# Nanobody variants against a Gilliamella immunity protein

The target was the Immunity MXAN-0049 protein domain-containing protein from Gilliamella.

Target sequence: MNEFEYYIIDRAGDKAYPLIGPQDDSFHTMMYPRTTTRIENPEMTNFKYCEPIPRKPVISDYFSEPESIVSKKIAEVLAPLDIKGIQLIPAEIETHTGDILEDYFYIHIYNYLKAVDREKSKCEADLYDPDSLAWIDRFELDRKVLEKIPLEERLVFKLIEFTTIHLYHKSVVDAIMAVNPQGVLFTKVEDWYF

Starting nanobody, numbered sequentially along the chain: EVQLVESGGRLVRTGGSLRLSCAASGFSVITQYMGWFRQAPGKEREVVAAIFAFDGITTHASFVKGRFTISRDNAKNTVYLQMNSLKPEDTAVYYCAAKGGGHGMGPKFFDYWGQGTQVTVSS

Nothing was tested in an assay, and all structures and effects on binding were model predictions.

## 1. Gly104→Arg

The binder's Gly104, in CDR3, had no assignable contacts, since the starting nanobody could not be placed reliably on the target. Arginine made the design far more likely to bind, by the model, and it became the reference. Arg104 hydrogen-bonded to target Thr187 and lay against Trp192 and Phe194. Its long stem and polar tip probably anchored the loop on this aromatic patch.

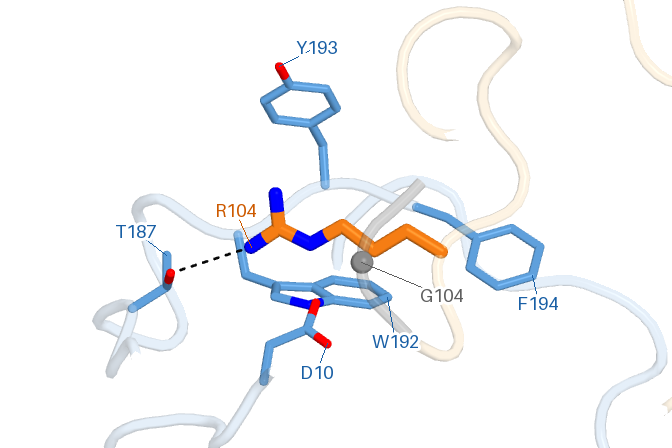
Gly104→Arg, with the old residue in gray, the new in orange, and target Asp10, Thr187, Trp192, Tyr193 and Phe194 in blue. The close-ups each come from a single predicted structure, whose polar contacts are dashed; only those that persist from model to model count as bonds in the text.

## 2. Gly102→Ala

Gly102 of CDR3 grazed target Asp10, Arg11 and Ser64. The calculation disfavored alanine, so glycine stayed. Ala102 only brushed target Glu65 and Thr164, while binder Arg104 exchanged target Phe194 for Asp10, suggesting that even a methyl group shifted the loop.

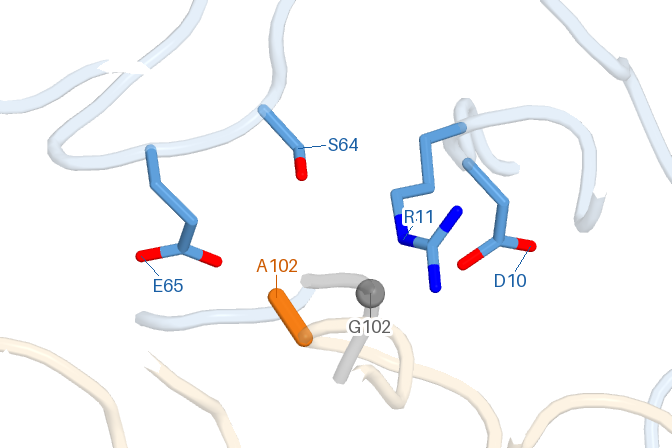
Gly102→Ala with target Asp10, Arg11, Ser64 and Glu65.

## 3. Phe109→Thr

Further along CDR3, Phe109 rested against target Tyr193. Threonine was predicted to be severely damaging and was discarded. The nanobody no longer had a reliable position on the target. The large ring may have supported both the aromatic contact and the fold of CDR3.

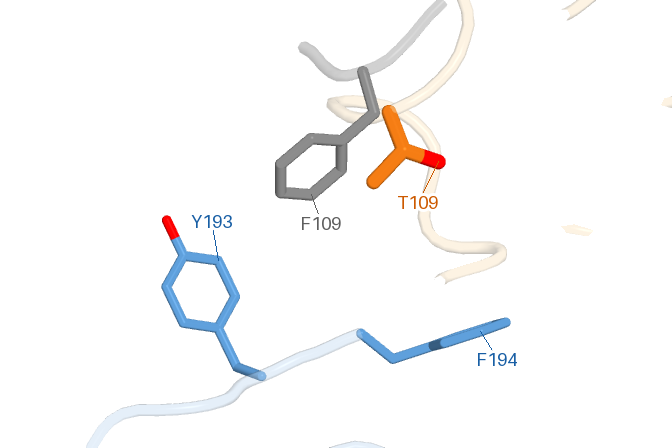
Phe109→Thr with target Tyr193 and Phe194.

## 4. Asp55→Ser

Asp55, in CDR2, made marginal contact with target Arg34. Serine was expected to enhance affinity and entered the reference. It had no persistent target partner, but binder Ala53 now met target Glu65, and target Phe194 gained binder Thr59 while losing Arg104. Removing a negative charge may have eased the approach of CDR2 to the acidic Glu65.

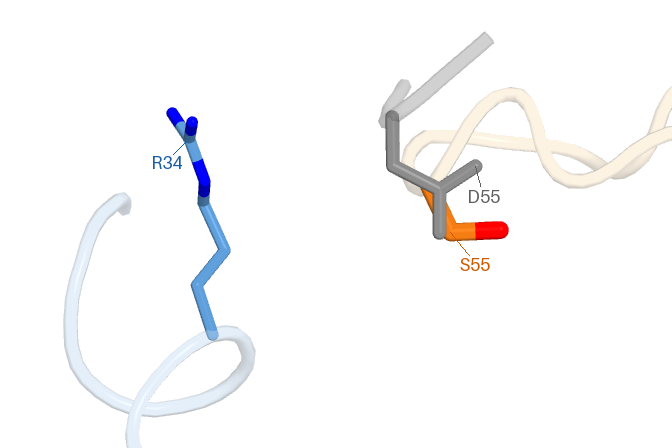
Asp55→Ser with target Arg34.

## 5. His103→Thr

His103 of CDR3 leaned on target Thr164 and hydrogen-bonded to its backbone, while its own backbone bonded to target Asp10. Predicted to stabilize the complex, threonine was carried forward. Thr103 kept the backbone bond, and its side chain hydrogen-bonded to and nestled against target Asp10 and Trp192. A hydroxyl, able to both donate and accept, probably suited this carboxylate and indole pair.

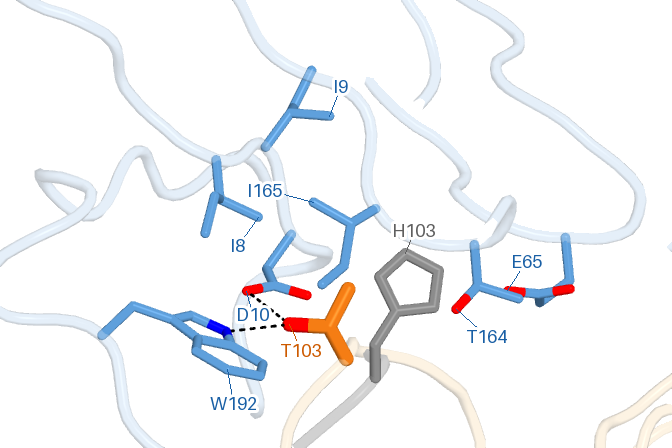
His103→Thr amid target residues including Asp10, Thr164 and Trp192.

## 6. Thr103→Val

Valine, similar in shape but nonpolar, replaced the binder threonine that bonded to target Asp10 and Trp192. The mutation was expected to reduce affinity and was not kept. Val103 touched target Thr164 and Trp192 but made no hydrogen bonds to the target, even through its backbone. In this background, the hydroxyl apparently helped hold the loop against Asp10.

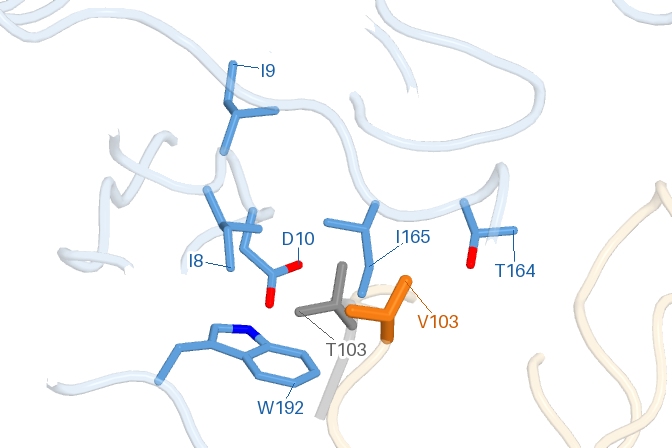
Thr103→Val amid target residues including Asp10, Thr164 and Trp192.

## 7. Gly26→Met

Gly26, in CDR1, lay just within reach of target Glu51 and Pro52. By the model, methionine made binding less likely, and the reference stood. Met26 engaged those residues no better, and binder Gln32 parted from target Leu19. Reduced backbone freedom may have disturbed CDR1.

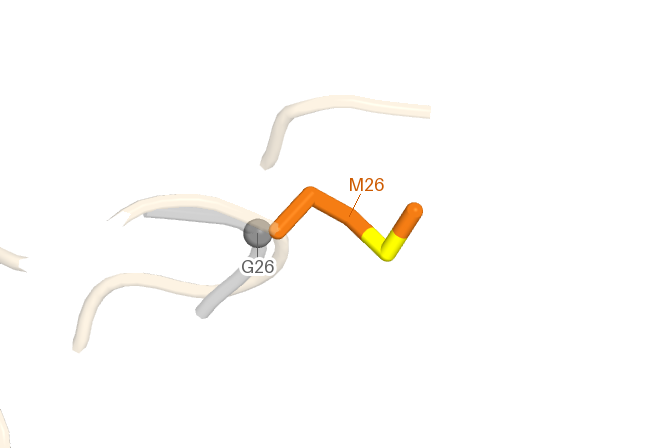
Gly26→Met, with no target residue near enough to be drawn.

## 8. Ile57→Leu

Ile57 of CDR2 skimmed target Thr163. Leucine was predicted to be tolerated, without clear gain, so isoleucine remained. Leu57 made the same faint contact, and this peripheral site seemed indifferent to where the side chain branched.

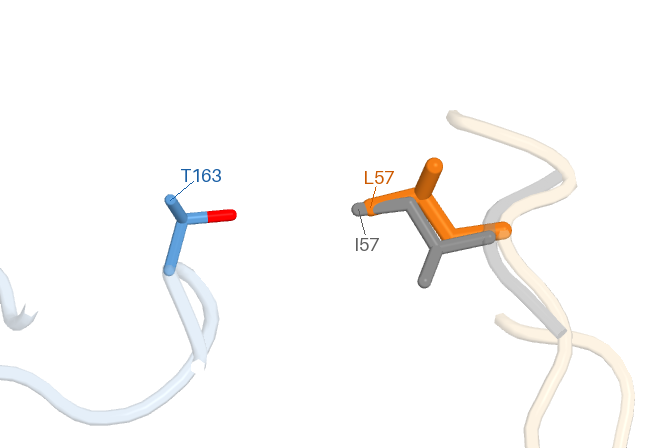
Ile57→Leu with target Thr163.

## 9. Met105→Trp

In CDR3, Met105 sat against target Phe194. Tryptophan was predicted to destabilize the complex and was dropped. Trp105 still reached Phe194, but binder Thr59 traded that ring for target Phe162, and binder Gln32 lost target Leu19. The rigid indole probably fitted less easily than flexible methionine.

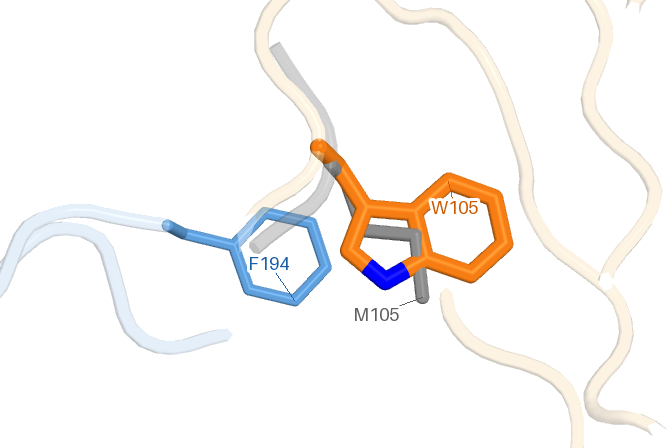
Met105→Trp with target Phe194.

## 10. Met105→Asp

The same binder methionine, a partner of target Phe194, was next replaced by aspartate. The calculation strongly disfavored this design, and methionine was retained. No dependable binding arrangement emerged. A short, charged side chain was presumably costly to strip of water beside an aromatic ring.

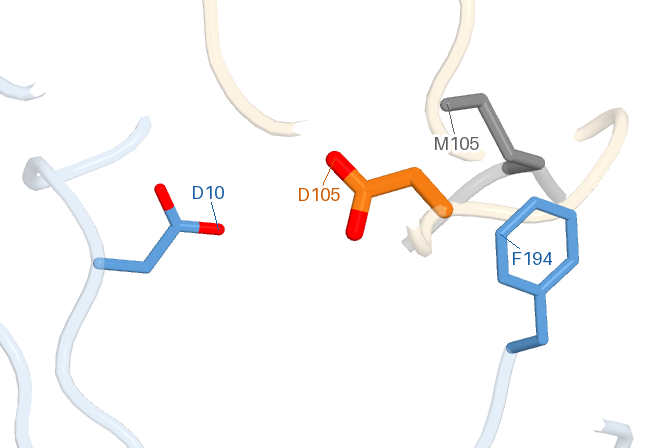
Met105→Asp with target Asp10 and Phe194.

## 11. Gly100→Phe

Gly100 of CDR3 lightly touched target Arg11, Leu19 and Glu65. Phenylalanine was expected to reduce affinity sharply and was rejected. Its ring met target Leu19 and Pro52, and its backbone bonded to Arg11. However, binder Gln32, Ala53 and Thr103 lost their packing against target Leu19, Glu65 and Trp192, respectively, so the added bulk probably unseated the surrounding loops.

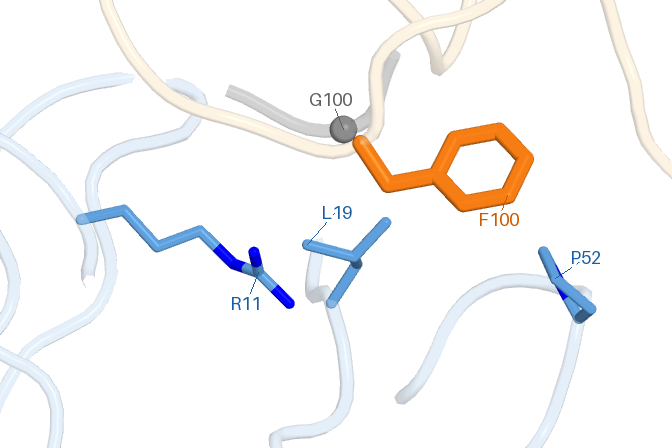
Gly100→Phe with target Arg11, Leu19 and Pro52.

## 12. Phe54→Tyr

The CDR2 ring of Phe54 lay across target Gly21, Pro22, Glu65 and Pro66. Tyrosine was neither favored nor disfavored by the calculation, leaving the reference unchanged. Tyr54 hydrogen-bonded to the backbone of target Ile20 and kept the packing except at Gly21. The new bond may only have repaid the cost of desolvating the hydroxyl.

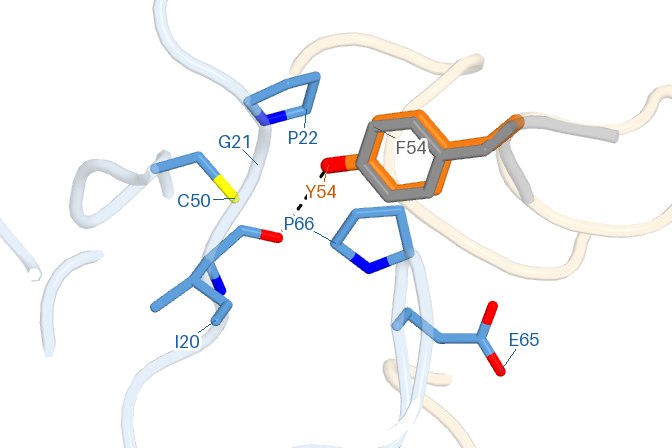
Phe54→Tyr amid target residues including Ile20, Pro22, Glu65 and Pro66.

## 13. Tyr33→His

Tyr33, in CDR1, pressed against target Glu65 and hydrogen-bonded to it. Histidine was predicted to be advantageous and joined the reference. His33 kept the contact without the bond. Elsewhere, the backbones of binder Gly100 and Gly102 gained hydrogen bonds to target Arg11 and Ser64, respectively, and binder Thr59 reached target Phe162. The smaller ring may have let CDR3 settle closer.

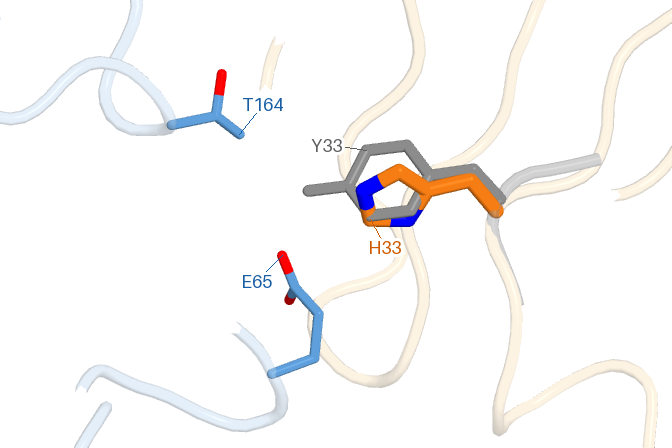
Tyr33→His with target Glu65 and Thr164.

## 14. Gly102→Ser

The backbone of binder Gly102 now hydrogen-bonded to target Ser64. With serine there, the model rated binding less likely, and glycine was kept. That bond disappeared, Ser102 merely grazed target Asp10, Arg11 and Ser64, and binder Thr103 lost its packing against Asp10 and Trp192. As with alanine, a small side chain seemed enough to distort the loop.

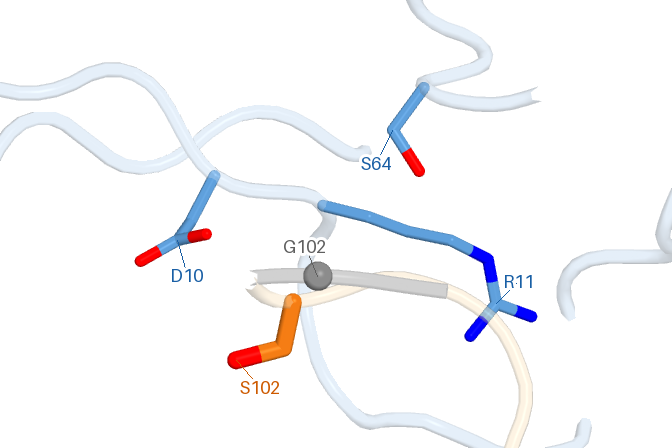
Gly102→Ser with target Asp10, Arg11 and Ser64.

## 15. Thr103→Val in the His33 background

Binder Thr103, still hydrogen-bonded to target Asp10 and Trp192, was again mutated to valine. This time predicted affinity was about unchanged, and threonine stayed. Val103 preserved the backbone bond to Asp10 and fitted against target Asp10, Thr164, Ile165 and Trp192. With His33 present, the loop was perhaps secure enough for nonpolar packing to substitute for the hydroxyl.

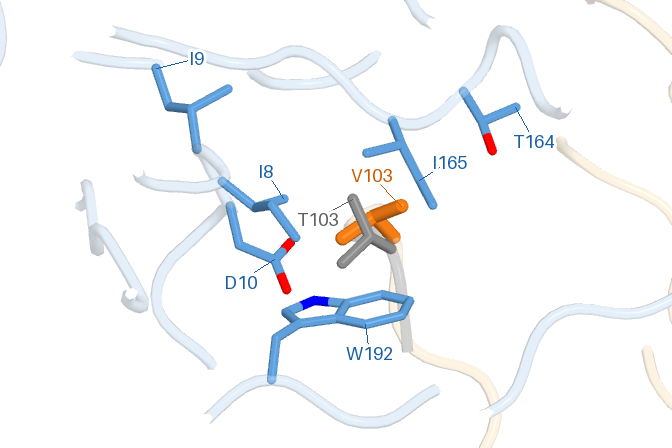
Thr103→Val amid target residues including Asp10, Thr164, Ile165 and Trp192.

## 16. Arg104→Leu

Arg104 of CDR3 hydrogen-bonded to target Thr187 and rested on Trp192. Leucine was predicted to destabilize the complex and was not adopted. It maintained the Trp192 contact but could not bond to Thr187, suggesting that arginine's charged tip mattered as well as its stem.

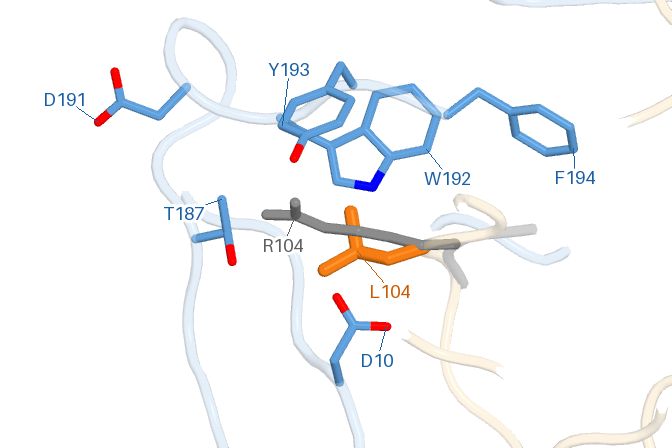
Arg104→Leu amid target residues including Thr187, Asp191 and Trp192.

## The best design and the target's preferences

The best design, number 13, carried Tyr33→His + Asp55→Ser + His103→Thr + Gly104→Arg. By the model, it was far more likely to bind than the starting nanobody, and its interface was predicted with confidence.

Final sequence: EVQLVESGGRLVRTGGSLRLSCAASGFSVITQHMGWFRQAPGKEREVVAAIFAFSGITTHASFVKGRFTISRDNAKNTVYLQMNSLKPEDTAVYYCAAKGGGTRMGPKFFDYWGQGTQVTVSS

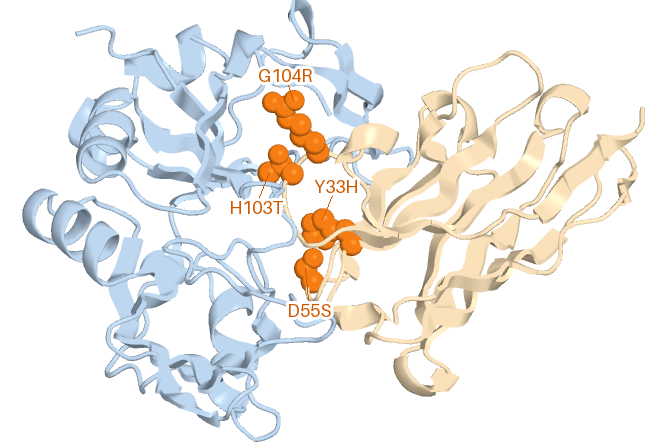
The final complex, with the target pale blue, the binder pale orange and the mutated side chains as orange spheres.

The predictions favored an interface built around the binder's CDR3. Arginine at 104 engaged target Thr187 and Trp192, and flexible, nonpolar methionine at 105 covered target Phe194. Position 103 suited a small branched residue beside target Asp10 and Trp192, preferably threonine, since valine matched it only with His33. Glycines at 100 and 102 offered their backbones to target Arg11 and Ser64, and phenylalanine was strongly preferred over threonine at 109.

Elsewhere in the binder, the calculation favored histidine at 33 against target Glu65, serine over aspartate at 55, and glycine at 26. It accepted phenylalanine or tyrosine at 54, across target Pro22 and Pro66, and isoleucine or leucine at 57. The predictions argued against adding side chains at the tested glycines 26, 100 and 102, placing an acid or a bulky ring at 105, or removing the polar tip at 104.